Redesigning a minibinder against a RelE/ParE family toxin

The target, a type II toxin-antitoxin system RelE/ParE family toxin from the TACK group: MKYRVLWTKTAVRCLRKLDRETAKRIIDSVEEASEKPFKYIKKLYGMPFYSLRIGDYRAILAVDSSKQTIVVLEVEHRKKVYEHFRKRFKKN

The starting binder, 75 residues long: HELDLLGMSKKELTEKEQEQLDKVMKELFRIIGNAGEKDEDVVFEKIREQFPDLSPQLQDVVRAMIPSMVAYYHQ

In silico complex, binder last:
């Protein structure tokens, strides 16, 4: 059953900085994952949310199975995703 | 805009919803992380009390975040 997808402004801002082909690929991949989300997304150990890999990027997702909703919280380059979350949760 | 042609405009939070989400996220970290609340329903109800005008869409976003945040802080 297909999940509804919602996008934060933070995530969309990242998409707007990318070329059209890359942004479309990320959007299409999230939409494809919404049809069977747990086939494609992974819960990252030691982090609060899920991720979906799209080439060199990761989409950071919150998932509500009871309402069948996926929220794209952030899109980030895979090289930066763990450093971004480490910095956010490591205050100093 | 090109992203609107890809159907993003109907699936994107509004500017007001994003501003509220930023405030709600700070409060979620405070309630779950600092105050140590583990009960997902209590967390959600505290958010609704503090932010009584959340749109239905934003409430869905908050519900999606709470279980993962509780697991992260209290696993």
């Amino acid at each position: 059953m297909k999940y509804r997808v919602l996008w934060t402004k933070t995530a969309v801002r990242c998409l707007r900085k990318l070329d059209r082909e890359t942004a479309k690929r990320i959007i299409d991949s999230v939409e494809e994952a919404s049809e069977k989300p747990f086939k494609y997304i992974k819960k990252l150990y030691g982090m609060p949310f899920y991720s979906l890999r799209i080439g060199d990027y990761r989409a950071i997702l919150a998932v509500d199975s009871s309402k069948q909703t996926i929220v794209v919280l952030e899109v980030e380059h895979r090289k930066k995703v763990y450093e971004h979350f480490r910095k956010r949760f490591k205050k100093n | 805009h090109e992203l609107d042609l890809l159907g993003m405009s109907k699936k994107e939070l509004t500017e007001k919803e994003q501003e509220q989400l930023d405030k709600v996220m700070k409060e979620l970290f405070r309630i779950i992380g600092n105050a140590g609340e583990k009960d997902e329903d209590v967390v959600f109800e505290k958010i609704r009390e503090q932010f009584p005008d959340l749109s239905p869409q934003l409430q869905d976003v908050v519900r999606a975040m709470i279980p993962s945040m509780v697991a992260y802080y209290h696993q």

The site centres on the target's strands, which present R4, L6, W7, F49, A62, V71 and L73. Beside them lie a loop carrying P48 and helices carrying K9, R20 and I27. The binder meets this surface mainly with its first helix, the following loop and its fourth helix.

Every structure and outcome here is computed, and none is measured. Replacements are always in the binder, and each variant is compared with the reference, the best design so far, beginning with the starting binder.

1. With H1Y and A64R, predicted affinity falls sharply. Binder H1 has no steady contact, while A64 rests against target A62 and D64. Arginine may be too bulky there, but the variant has no reliable pose and the two effects are not separated.

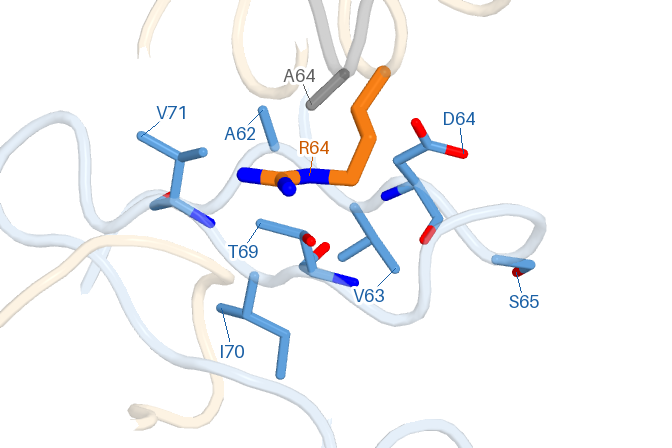
A64R laid onto the earlier pose near target A62, V63 and D64, with the old side chain gray, the new one orange and target residues blue. Throughout, dashed lines are the polar contacts of just the one model drawn; the text goes by what most predictions agree on, which may be fewer bonds.

2. Combining E2D, L6P, E15I and A64E is predicted to weaken binding greatly. No dependable pose emerges. Isoleucine cannot keep E15's salt bridge to target K9, proline may disrupt the first helix, and E64 would bring like charge toward target D64. Any of these could contribute.

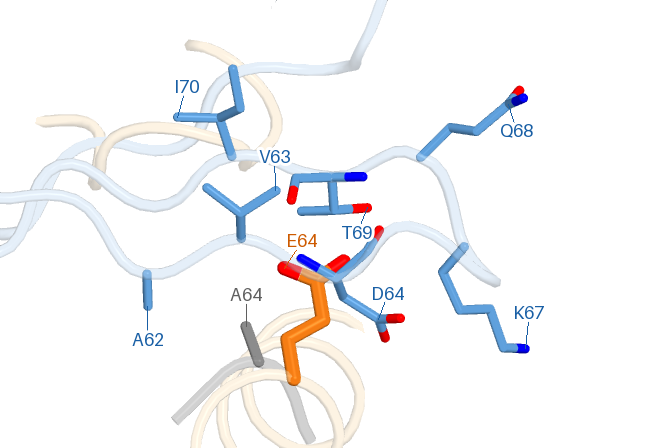
A64E laid onto the earlier pose near target A62, D64 and K67.

3. For L6F, K11M, E12D and Y73F, computed binding goes down steeply. In the reference, binder loop residues K11 and E12 form salt bridges with target E31 and K9. One loses its charge and the other is shortened, but with the pose uncertain, the cause stays open.

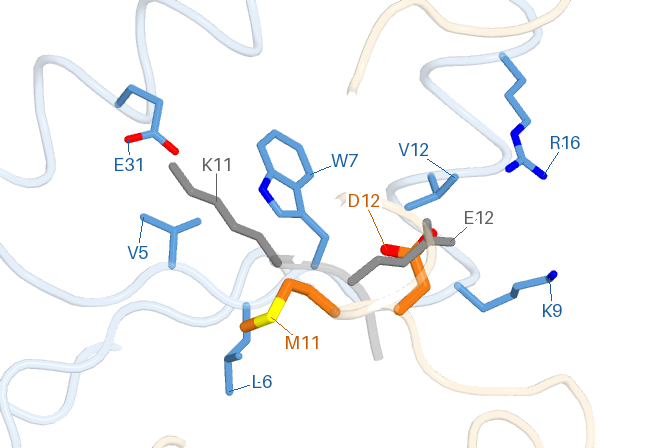
K11M and E12D with target W7, K9 and E31.

4. D60S alone makes predicted affinity fall sharply. The aspartate, in the fourth helix, forms a salt bridge with target R4, whereas serine offers only a hydrogen bond. Binder M69 also loses contact with target F49. A neutral hydroxyl appears to be a poor substitute for the charge pair.

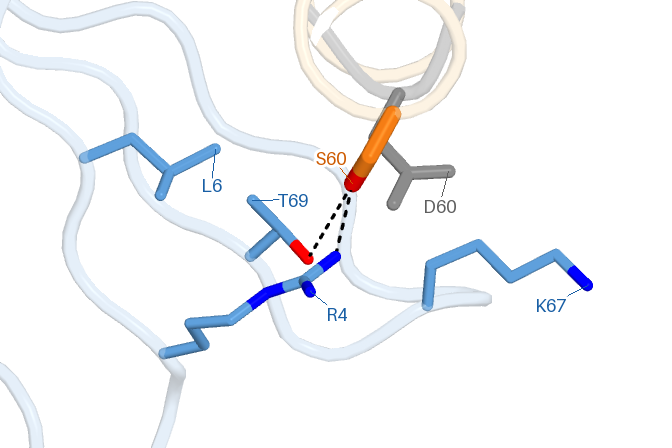
D60S with target R4, L6 and K67.

5. The set D4Q, T14Y, A64M and S68M is predicted to weaken binding severely. Binder A64 and S68 lie close against the target, with S68 hydrogen bonding to the backbone of target P48. Two methionines could crowd this face, though the model settles on no trustworthy pose to check.

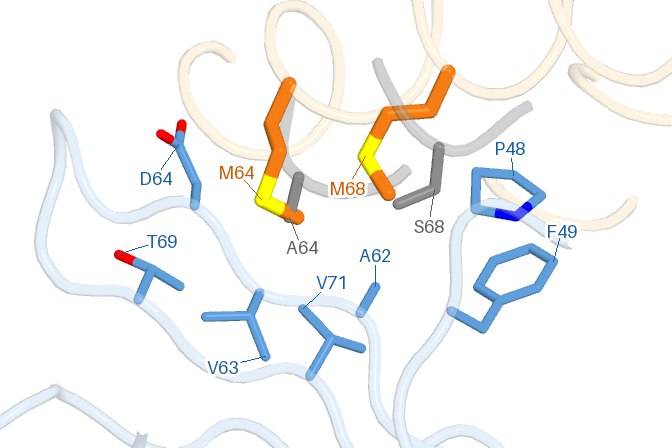
A64M and S68M with target P48, F49, A62 and D64.

6. Computed binding goes far down with L13K and M65V. Binder L13 sits against target T8 and makes backbone hydrogen bonds to target W7 and K9, while M65 covers target F49 and L73. Lysine adds charge near a basic patch and valine has less reach. Either may matter, as the variant cannot be placed reliably.

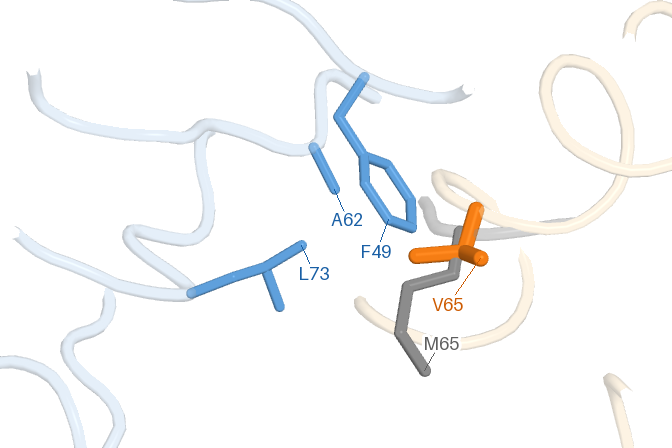
M65V laid onto the earlier pose near target F49, A62 and L73.

7. With H1Y by itself, predicted affinity falls. Neither residue at the binder's tip touches the target steadily. Binder L3 loses target R16 and binder D22 gains a salt bridge to target R88, which leaves the result largely unexplained. The milder loss than in variant 1 suggests that A64R did additional harm there.

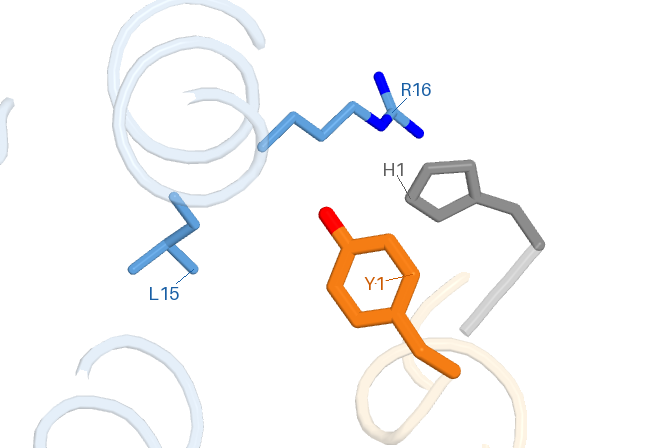
H1Y near target L15 and R16, with the old binder laid onto the new pose.

8. K11N is predicted to strengthen binding. This loop position keeps its backbone hydrogen bond to target W7 and trades a salt bridge with target E31 for contact with target L6. Binder M25 also reaches target R88. A compact side chain may fit the strand edge better than a flexible lysine. The variant becomes the reference.

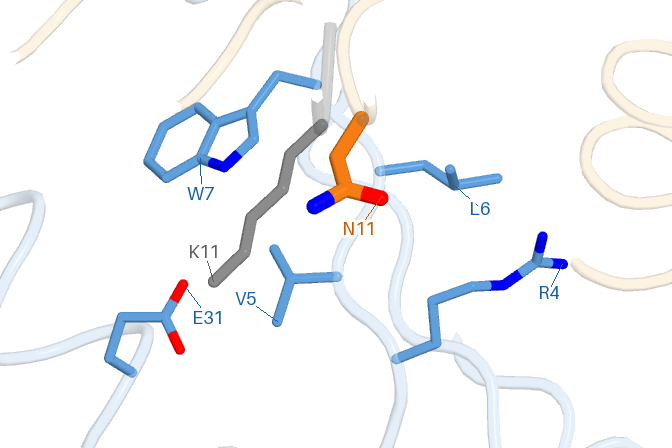
K11N with target L6, W7 and E31.

9. Predicted affinity rises with M8L and P67A. Leucine keeps the loop's contacts with target W7 and I27 but gives up target L15. Alanine only grazes target V63 and D64, yet its neighbour S68 gains a hydrogen bond to the backbone of target V63. Binder V61 and F29 now touch target L6 and P48, respectively. Removing proline may let the fourth helix settle, although neither replacement is tested alone. Both join the reference.

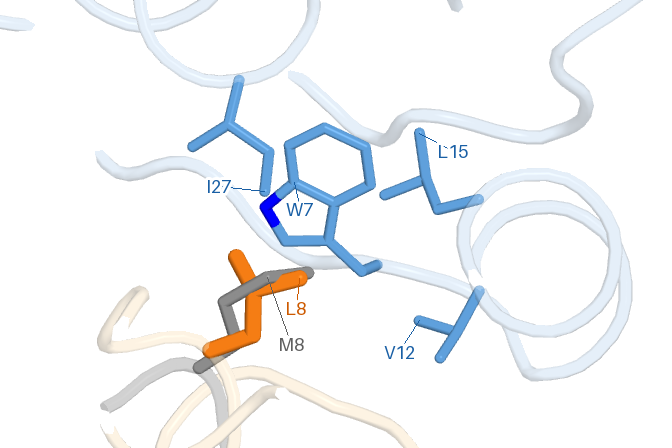
M8L with target W7, L15 and I27.

10. A71K leaves computed binding about level. The alanine, in the fourth helix, has no steady contact, and lysine merely brushes target Y50. Its charge seems to find no partner, and the reference stands.

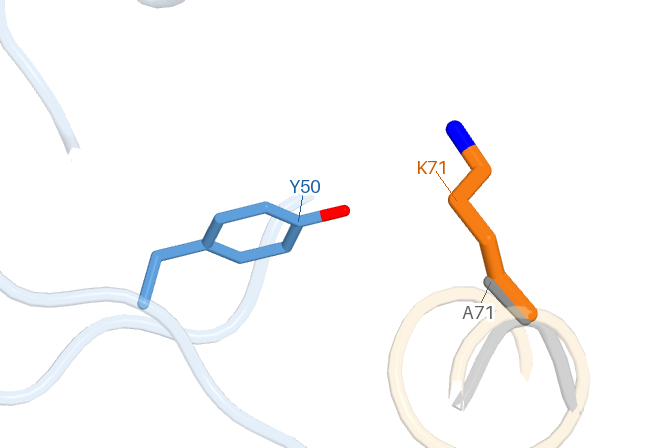
A71K with target Y50.

11. Predicted affinity hardly moves with L5E. In the first helix, a glancing contact with target R20 becomes a salt bridge. Exposed charge pairs often gain little because both partners already interact well with water, which may apply here. The replacement is not kept.

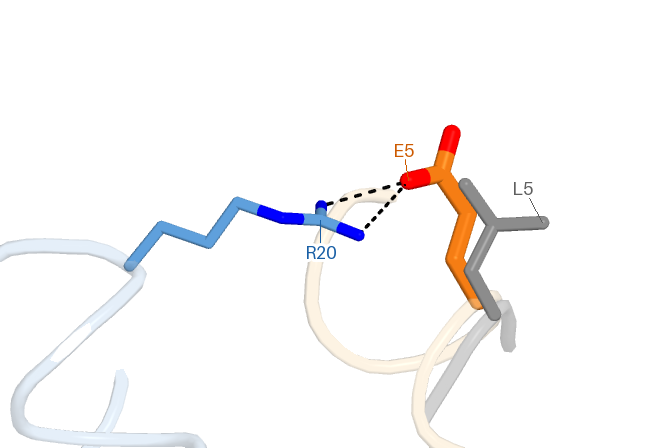
L5E with target R20.

12. N34D is predicted to make little difference to binding. Neither the amide nor the acid at this second-helix position holds a target contact, so the new charge probably has little to act on. The reference keeps N34.

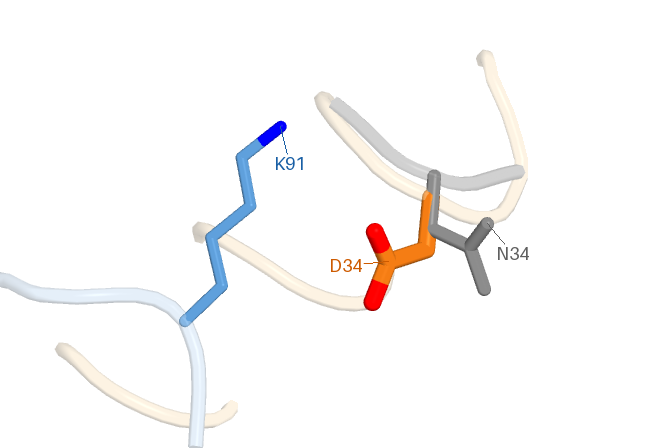
N34D with target K91.

13. Computed binding goes down with E12N. In the binder's loop, the salt bridge to target K9 becomes a hydrogen bond. Asparagine still touches target V12 and adds target W7, while neighbouring binder N11 loses target L6. Asparagine may seat the loop less well, but these mixed changes point to no single cause.

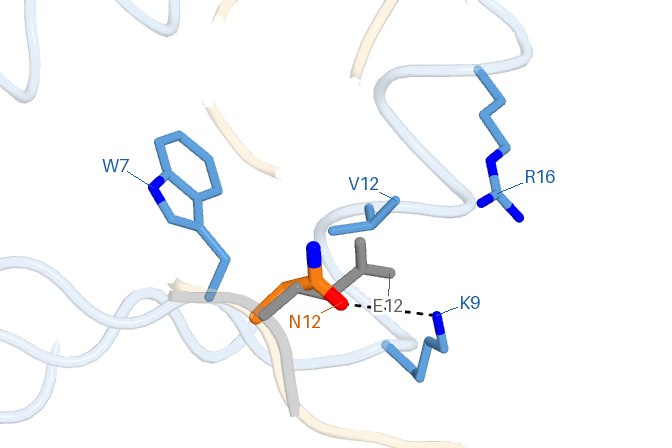
E12N with target W7, K9 and V12.

14. With L3M, L13N, Q18N and S68G, predicted affinity falls a long way. No convincing pose remains. The replacements make L13 polar beside target T8, shorten Q18's reach toward the backbone of target K9, and remove the S68 side chain from target F49 and A62. Their effects cannot be told apart.

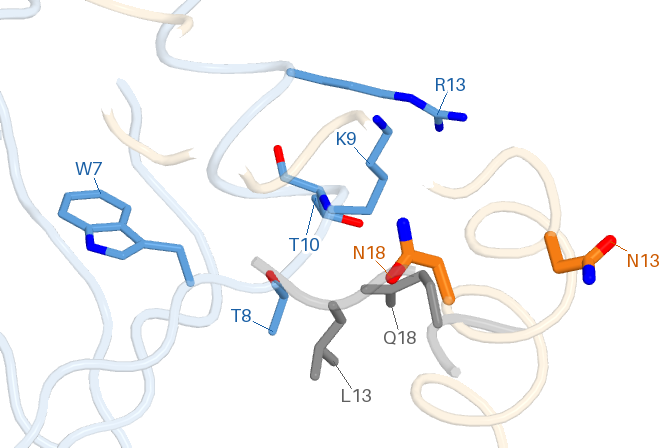
Q18N and L13N with target W7, T8, K9 and T10.

15. Together, L6F, E12A, Q57L and S68T are predicted to strengthen binding. Binder F6 adds target K24 to the existing contact with target I27, and L57 offers a nonpolar surface to target L6. Threonine at 68 keeps the hydrogen bond to the backbone of target V63 and adds target Y50, presumably through its extra methyl group. Alanine gives up the salt bridge to target K9, while binder Q18 gains hydrogen bonds to target T10. The credit cannot be divided, but that bridge is evidently dispensable in this setting. All four enter the reference.

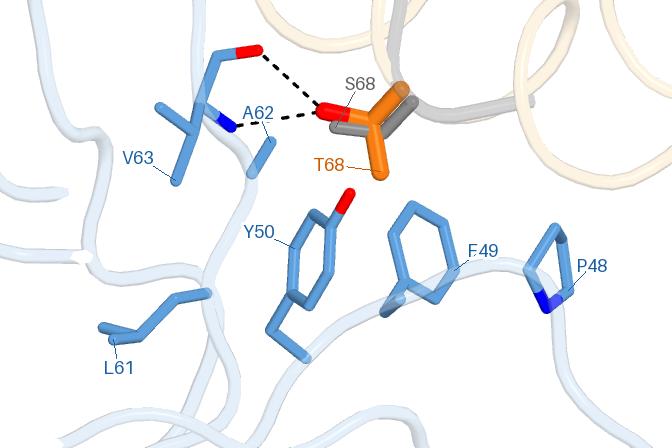
S68T with target F49, Y50, A62 and V63.

16. A12M leaves predicted affinity essentially unchanged. Alanine lightly touches target W7 and V12, and methionine lies more fully against V12. The added contact may only offset the cost of ordering a flexible side chain. Alanine stays.

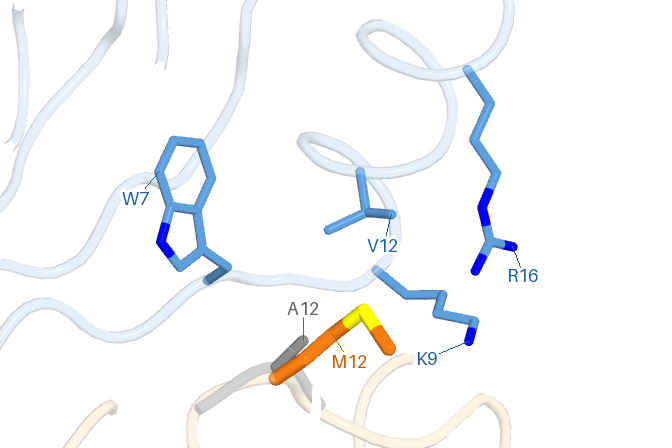
A12M with target W7, K9 and V12.

17. Computed binding holds roughly steady with F29Y. This second-helix ring stays on target P48 and exchanges target F49 for target F89. One aromatic neighbour seems about as useful as the other, and the reference retains phenylalanine.

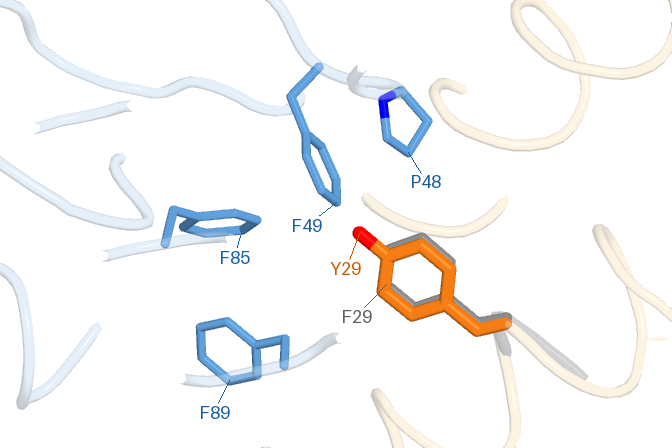
F29Y with target P48, F49 and F89.

18. Pairing F29Y with N34D has little effect on predicted affinity. Binder Y29 again touches target P48 and F89, and D34 again has no steady partner. The two are as neutral together as apart, and neither is adopted.

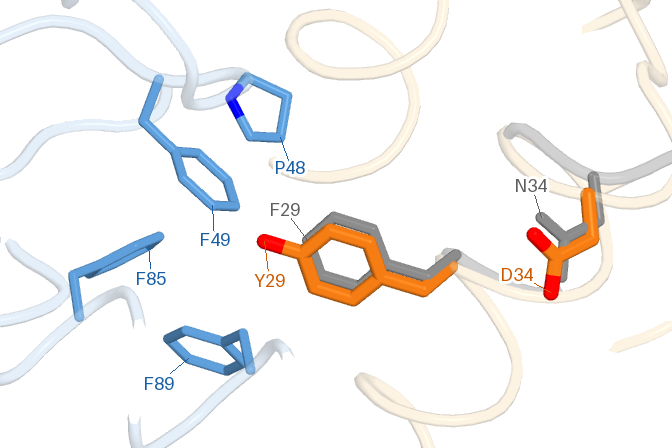
The F29Y and N34D variant with target P48, F49, F85 and F89.

19. L21V with D60E is predicted to weaken binding. Valine loses the second helix's leucine contact with target T8, while glutamate preserves the salt bridge to target R4. The backbone hydrogen bond between binder N11 and target W7 disappears, as does the contact of binder V61 with target L6. The shorter hydrophobe or the longer acid may shift the binder along the site.

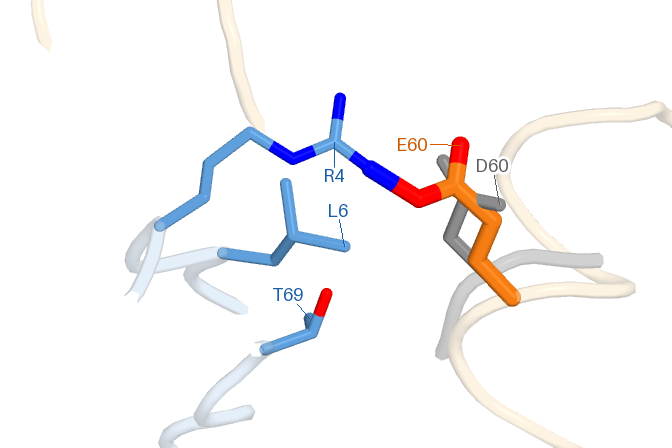
D60E with target R4, L6 and T69.

The best design is variant 15, which carries L6F, M8L, K11N, E12A, Q57L, P67A and S68T. Its predicted affinity is far above that of the starting binder, and its interface is modelled with confidence.

Its sequence: HELDLFGLSKNALTEKEQEQLDKVMKELFRIIGNAGEKDEDVVFEKIREQFPDLSPLLQDVVRAMIATMVAYYHQ

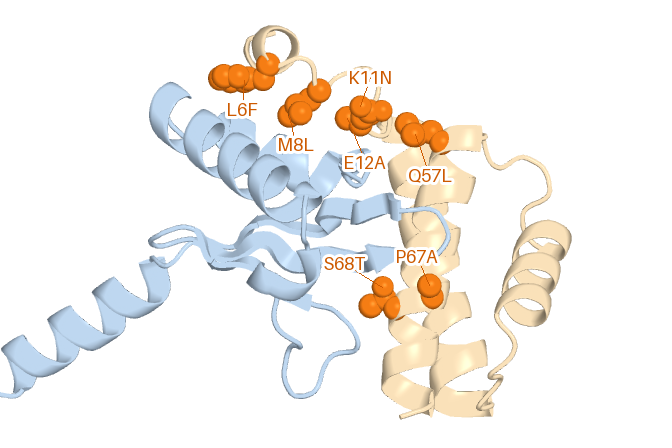
The final complex, with the target pale blue, the binder pale orange and the side chains that differ from the start as orange spheres.

The predictions favor a binder that follows the target's strand edge and covers the nearby nonpolar surface. Binder N11 and L13 make backbone hydrogen bonds to target W7, and asparagine is preferred to lysine at 11. Hydrophobic side chains at binder 6 and 8 cover target I27, L21 rests on target T8, and the amide of Q18 hydrogen bonds to target K9 and T10.

In the fourth helix, the models favor an acid at 60 facing target R4, with aspartate the best supported. Nonpolar L57 and V61 meet target L6, and M65 and M69, helped by the ring of binder F29, cover target F49. Small side chains appear to suit 64, 67 and 68, with threonine at 68 supplying both packing and a hydrogen bond.

The predictions argue against serine at binder 60, asparagine at 12 and tyrosine at 1. Large or charged residues at 64 and polar ones at 13 also look risky, though these appear only in combinations. Added charges at the margins, at 5, 34 and 71, bring no predicted gain.